Nanobody substitutions against a SWIM-type domain-containing protein

The target was a SWIM-type domain-containing protein from Sulfolobaceae, possibly one domain of a longer chain. The binding site covered a set of beta strands and the loops around them.

Target sequence: MYPYLIGVSKNTYYFIVESERNPLESYLIRIVYDEKERVINYSCSCKGFAIRGKCKHISIARNKVKFINEKRV

Starting binder, a nanobody (VHH) of 122 residues: QVQLQESGGGLVQAGGSLRLSCTTSGFTINNYPMSWFRQAPGEEREFVGAILKYTDNTYYADSVKGRFTISRDNAKNTFYLQMNSLKTEDTAVYYCAAFRPDRRRYRLDEYWGQGTQVTVSS

Co-folded model of the target and the binder:
């Protein structure tokens, strides 16, 4: 699955990811960084995150942020 | 052809309310994640909130949570932002946007309106 960046607001990245099981479902991912680019908070709208406080969607989006930042000039 | 047009902006006193509309054509709004963004002069564009496809699930930036409400009317193909308890810091051009993932190309097709000015006076 692929996380699609929809915006950056201050130190917060917002992604949409589509469910692998149900293409009619999507999830909103929020990742908050501090000024040293460390993750200080995150959330996902999927059920796995609601139940366990973690999910694969967060890990995939964090890797995408690294890629985006490595491409900056 | 996909088109988005914002309306409803204007001048309002702090503490007041405005309702922005995003009239769309060329797609069915329920089929796409829809978002509001805003941009003040000299600042980067800021996420305000979103509504996900096929649901009424809404999400907001912390700075507007509890004051702003996103909704849509599928029959009118129109996407809304209700802004209450407005503050001078909410002064910005507000944009509606629709996002369509292109899985084959691993990119996001973005559709933006022209923007509508909201000015909040003290």

All structures and outcomes here came from computation, and none was measured. In the starting model, the binder's framework residues F37 and F47 lay against target I6, its CDR2 loop reached target L24 and L28, and its CDR3 loop met target Y2 and Y4. Each candidate was made from, and compared with, the best design so far, called the template.

Candidate 1 changed P to H at position 33 in CDR1 and Y to F at position 54 in CDR2. The old residues touched target I16 and L24, respectively. It outperformed the start in silico and became the template. Both contacts survived, and H33 added a hydrogen bond to target S26, although binder K53 lost one to the backbone of target P23. The new bond may have helped, but neither substitution was tested alone.

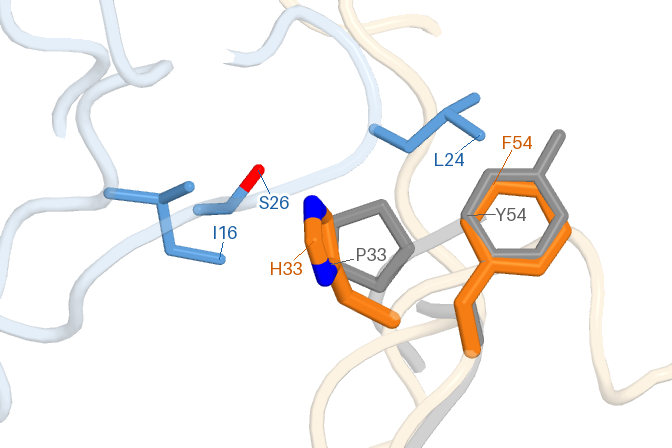
P to H at position 33 and Y to F at position 54 near target I16, L24 and S26, with old side chains gray, new ones orange and target residues blue. The close-ups each come from a single predicted structure, whose polar contacts are dashed; the text goes by what most predictions agree on, which may be fewer bonds.

Candidate 2 changed F to R at position 54, which rested on target L24, and R to P at position 103 in CDR3, which formed a salt bridge with target E18. The pair was computed to be strongly unfavorable, and no reliable binding geometry emerged. A charge beside leucine and a proline constraining the loop were both plausible causes.

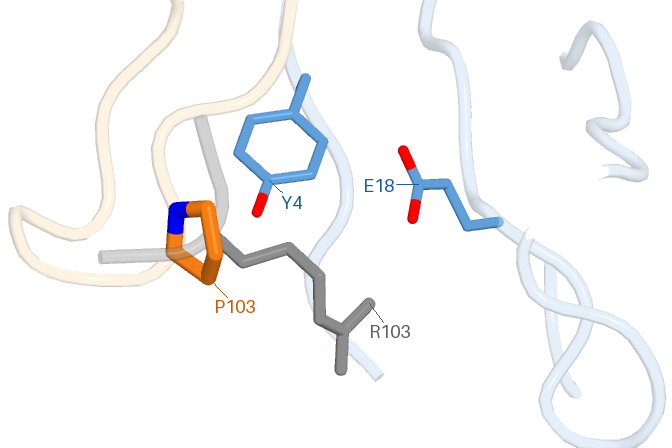
R to P at position 103, with target Y4 and E18.

Candidate 3 carried K to F at position 53 in CDR2 and Y to M at position 106 in CDR3. The lysine had paired with target E18, and the tyrosine had touched target Y2. It was predicted to bind worse. F53 met target L24 instead, while M106 stayed on Y2. The added hydrophobic contact may not have repaid the lost salt bridge.

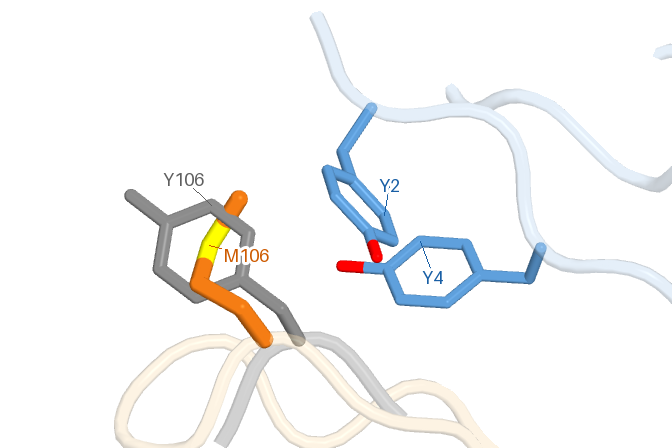
Y to M at position 106, with target Y2 and Y4.

Candidate 4 combined L to S at position 52, a CDR2 contact with target Y27 and L28, and R to V at position 103, a partner of target E18. It underperformed badly in silico. The binder moved, and its F47 lost contacts with target I6 and S9. S52 hydrogen-bonded to target S45, while V103 only grazed target P23. Losing hydrophobic bulk and a charge pair together probably loosened the fit.

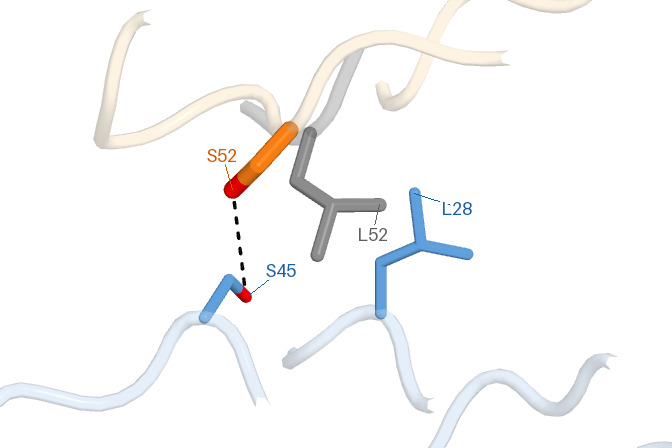
L to S at position 52 near target L28 and S45, with the old binder overlaid on the new pose.

Candidate 5 changed H to Y at position 33, which contacted target I16 and S26, and D to Y at position 109, a CDR3 residue without a consistent partner. The substitutions were predicted to stabilize the complex, and this became the template. In a shifted pose, Y33 lay against target I16 and S26 and hydrogen-bonded to E18 and S26. Y109 touched target I6 and V73 and hydrogen-bonded to the I6 backbone, and binder F37 also reached V73. Either tyrosine could have helped by offering a ring to nonpolar surface while also making polar contacts.

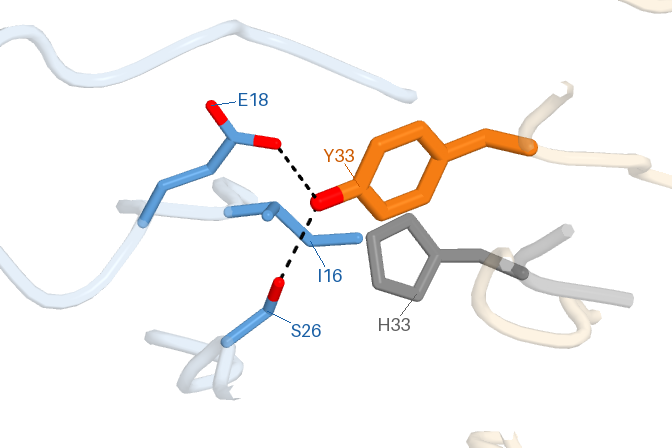
H to Y at position 33, with target I16, E18 and S26.

Candidate 6 changed F to W at position 99 in CDR3 and Y to A at position 109, both contacts of target I6. The pair was expected to hurt considerably. W99 still touched I6, but A109 had no lasting contact and binder F37 left target V73. Removal of the tyrosine was a likely cause, though the larger tryptophan could have contributed.

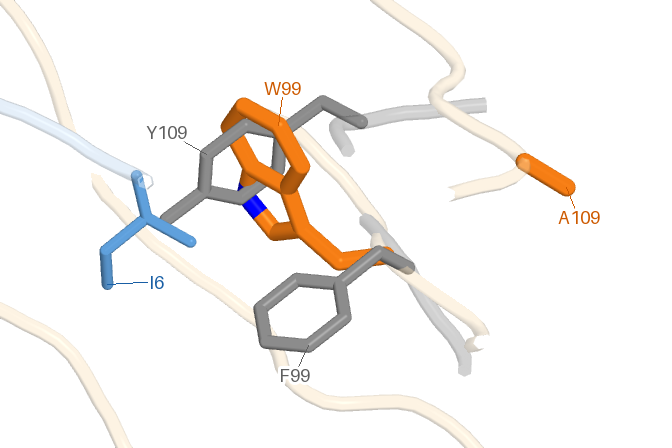
Y to A at position 109 and F to W at position 99 near target I6, with the old binder overlaid on the new pose.

Candidate 7 carried Y to N at position 33, which engaged target I16, E18 and S26, and L to T at position 52, by now resting on S26. Predicted binding was far worse. The binder moved, N33 kept only the I16 contact, and T52 scarcely reached S26. The shorter side chains seemed unable to fill this part of the interface.

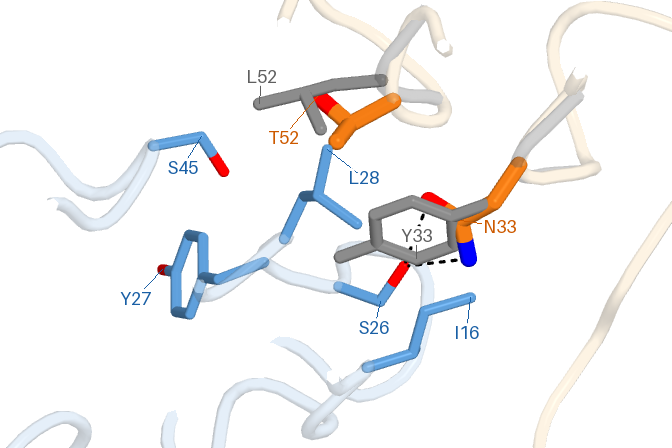
Y to N at position 33 and L to T at position 52 near target I16, S26 and L28, with the old binder overlaid on the new pose.

Candidate 8 changed Y to A at position 59 in CDR2 and D to A at position 102 in CDR3. The tyrosine had touched target L28 and hydrogen-bonded to S45, and the aspartate had brushed target Y4. It performed about the same in silico, so the template stayed. A59 still met L28, suggesting that the ring and its bond to S45 were dispensable.

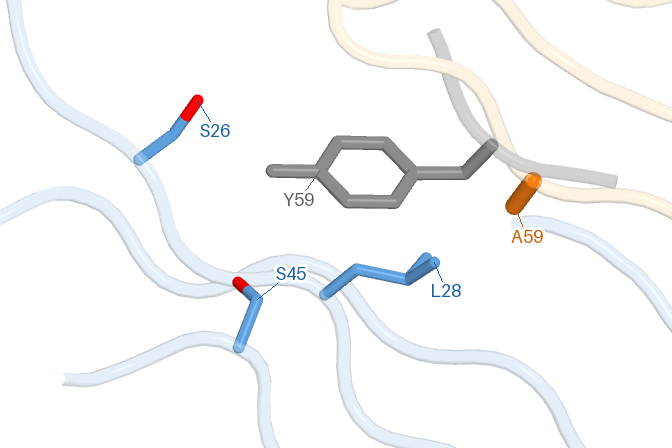
Y to A at position 59, with target S26, L28 and S45.

Candidate 9 combined Y to V at position 33, the partner of target I16, E18 and S26, with T to S at position 55, a faint CDR2 contact with target L24. The result was computed to be unfavorable. V33 hardly reached I16, and S55 held no contact. Valine lacks tyrosine's reach and hydroxyl, which probably explained much of the decline.

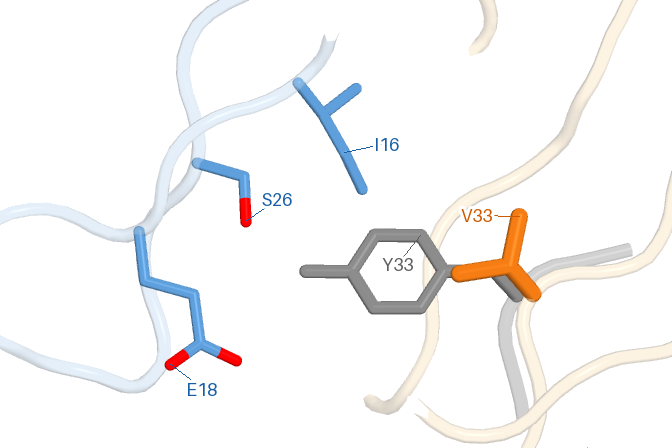
Y to V at position 33, with target I16, E18 and S26.

Candidate 10 changed F to Y at position 54, beside target L24, and Y to W at position 109, against target I6 and V73. This was predicted to destabilize the complex greatly. Y54 stayed on L24, but W109 found no stable partner and binder F37 lost V73. An aromatic ring alone was apparently insufficient at position 109, although the restored hydroxyl at 54 may also have cost something.

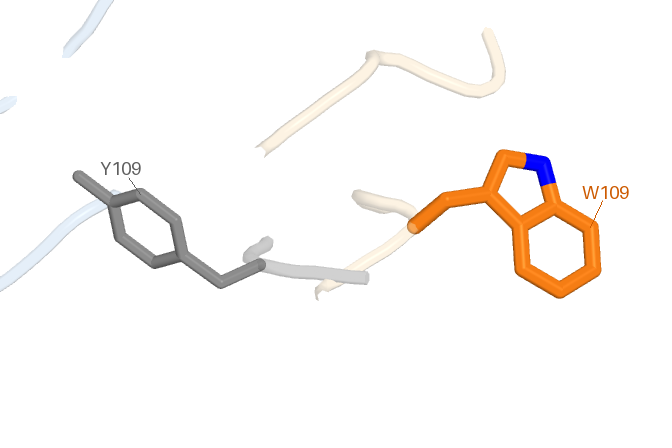
Y to W at position 109, with the old binder overlaid on the new pose and no target residue near enough to draw.

Candidate 11 carried F to M at position 54, on target L24, and R to W at position 103, which in this template lay against target Y2 and Y4. Predicted binding was essentially unchanged, and the template was kept. M54 retained L24 and W103 retained Y2, so both positions seemed to accept another large side chain capable of nonpolar contact.

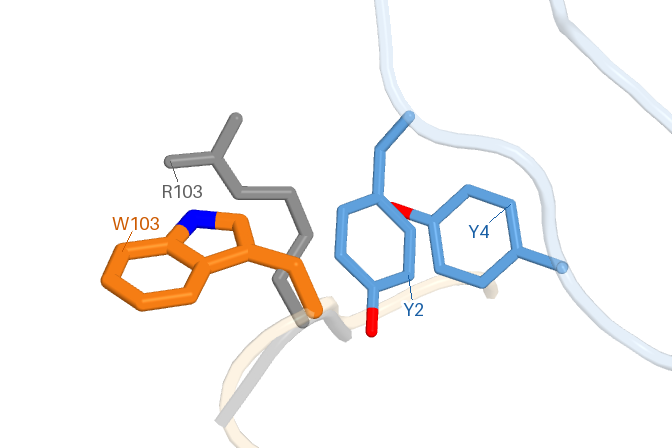
R to W at position 103, with target Y2 and Y4.

Candidate 12 changed L to N at position 52, next to target S26, and L to W at position 108, a CDR3 contact with target Y4 and I6. It underperformed severely in silico and could not be placed reliably on the target. With no contacts to inspect, crowding by tryptophan and lost hydrophobicity at position 52 remained guesses.

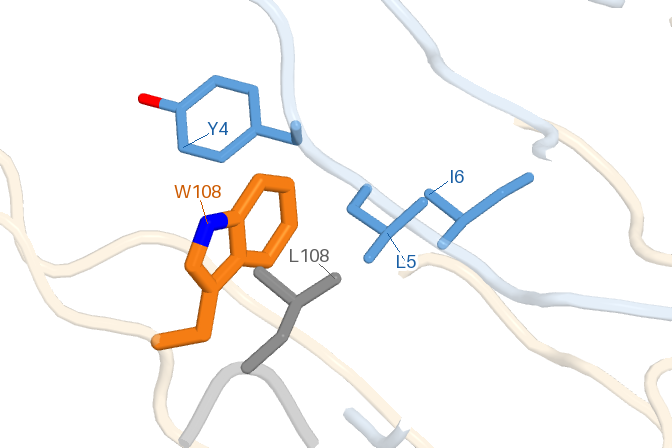
L to W at position 108 near target Y4, L5 and I6, with the variant overlaid on the template's pose.

Candidate 13 changed T to A at position 55, which skimmed target L24, and Y to G at position 59, which contacted target L28 and S45. The pair was computed to be roughly neutral and was not carried forward. A55 had no regular partner and G59 only brushed L28, again suggesting that these side chains contributed little.

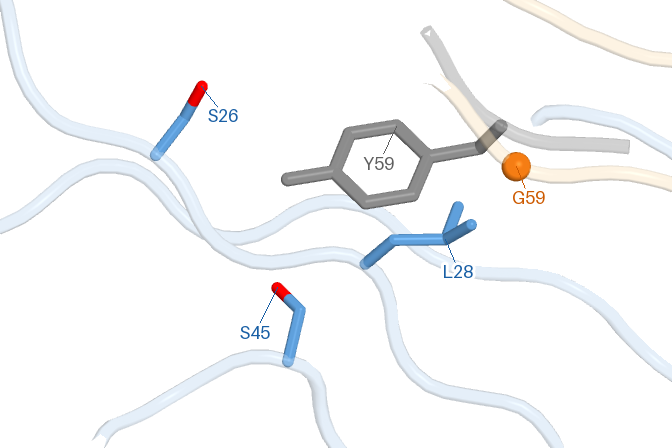
Y to G at position 59, with target S26, L28 and S45.

Candidate 14 combined F to L at position 54, on target L24, with P to F at position 101, a CDR3 residue against target Y4 and E18. It was predicted to bind much worse, and its placement was uncertain. Replacing proline with a bulky ring may have distorted the loop, but the leucine could not be cleared of blame.

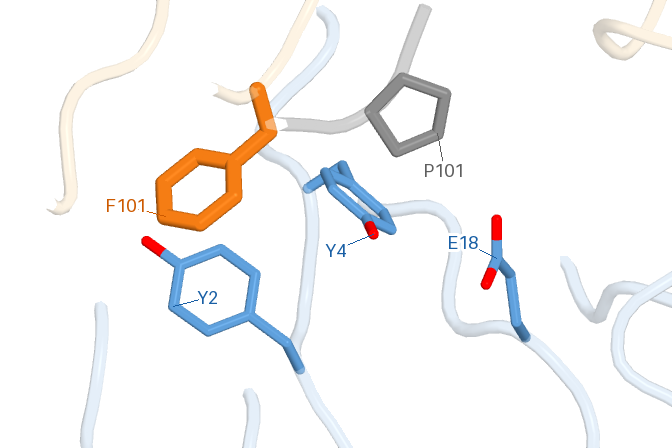
P to F at position 101, with target Y2, Y4 and E18.

Candidate 15 changed D to G at position 56, a CDR2 residue with no persistent target contact, and D to S at position 102, which grazed target Y4. The substitutions were expected to help, and this became the template. Neither new residue gained a partner. Elsewhere, binder L52 reached target I16, and binder K65 came near the similarly charged target R30. These contacts did not clearly explain the gain.

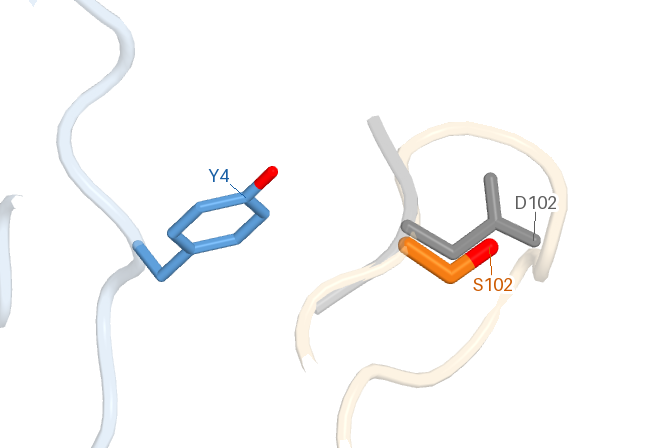
D to S at position 102, with target Y4.

Candidate 16 carried F to L at position 54, beside target L24, and R to F at position 107, a CDR3 contact with target R72 and V73. It was computed to be highly unfavorable. L54 kept L24, but F107 disengaged, binder F37 left V73, and binder Y33 lost its bond to target E18. Losing the hold on the target's C-terminus may have mattered, though leucine at 54 had now appeared in two poor candidates.

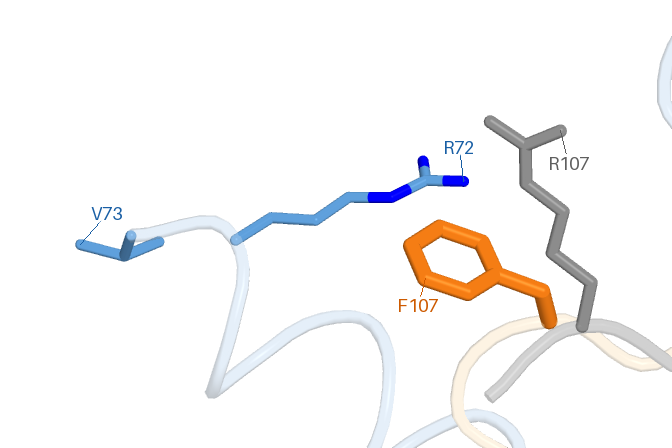
R to F at position 107, with target R72 and V73.

Candidate 17 changed Y to E at position 106, by now without a regular partner, and Y to D at position 109, which held target I6 and V73. A large destabilization was predicted, with no dependable model of the complex. The lost ring at 109 was a likely factor, perhaps compounded by two added negative charges in one loop.

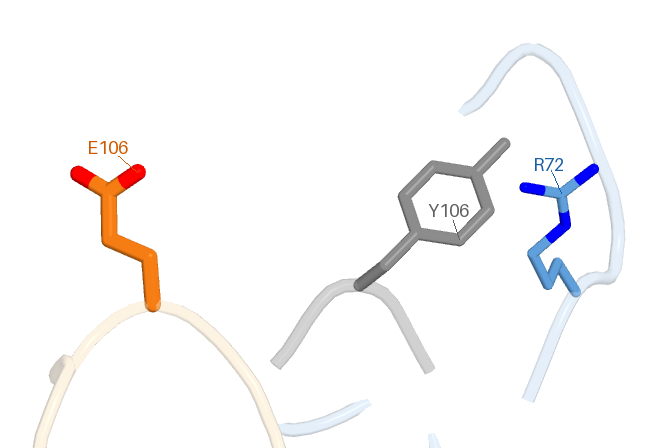
Y to E at position 106 near target R72, with the variant overlaid on the template's pose.

Candidate 18 changed P to I at position 101, against target Y4 and E18, and Y to L at position 109, against target I6 and V73. It underperformed the template in silico. I101 kept both partners, whereas L109 kept neither, and binder F37 and F47 lost V73 and I6, respectively. Hydrophobicity alone seemed unable to replace the tyrosine.

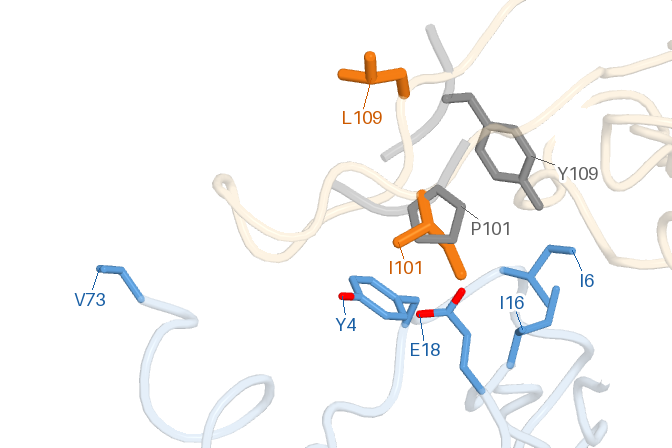
P to I at position 101 and Y to L at position 109, with target Y4, I6, I16, E18 and V73.

The best design was candidate 15, which had a confidently modelled interface and was predicted to bind far better than the start. It carried P to Y at position 33, Y to F at position 54, D to G at position 56, D to S at position 102 and D to Y at position 109.

Final sequence: QVQLQESGGGLVQAGGSLRLSCTTSGFTINNYYMSWFRQAPGEEREFVGAILKFTGNTYYADSVKGRFTISRDNAKNTFYLQMNSLKTEDTAVYYCAAFRPSRRRYRLYEYWGQGTQVTVSS

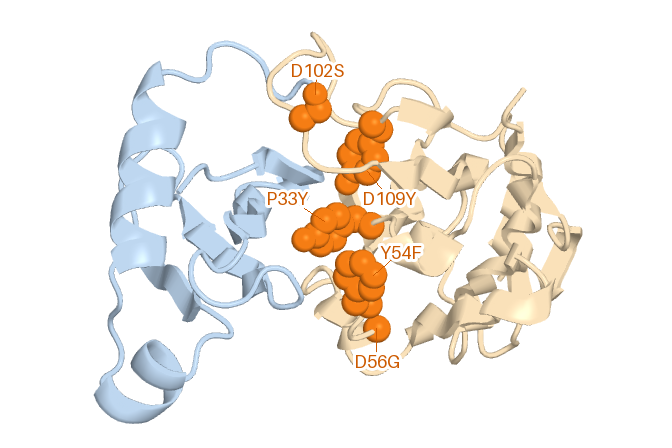
The final complex, with the target pale blue, the binder pale orange and side chains that differ from the start as orange spheres.

Overall, the predictions favored tyrosine at binder positions 33 and 109, the first spanning target I16, E18 and S26, the second covering target I6 and V73. Each combined packing with hydrogen bonding, and every candidate that replaced either fared worse, though always alongside a second substitution. The favored binder also kept leucines at 52 and 108 for nonpolar contact, lysine at 53 opposite target E18, proline at 101, arginine at 107, and phenylalanine at 54 against target L24, where methionine appeared acceptable too. Its framework supplied aromatic contacts through F37 and F47 and salt bridges from E46 and D62 to target K10 and R30, none of which was varied.

Binder positions 55, 56, 59 and 102 tolerated small side chains, and 103 tolerated tryptophan. The predictions disfavored candidates with small polar residues at 52, shorter replacements for tyrosine at 33, arginine or leucine at 54, or extra bulk at 101 or 108.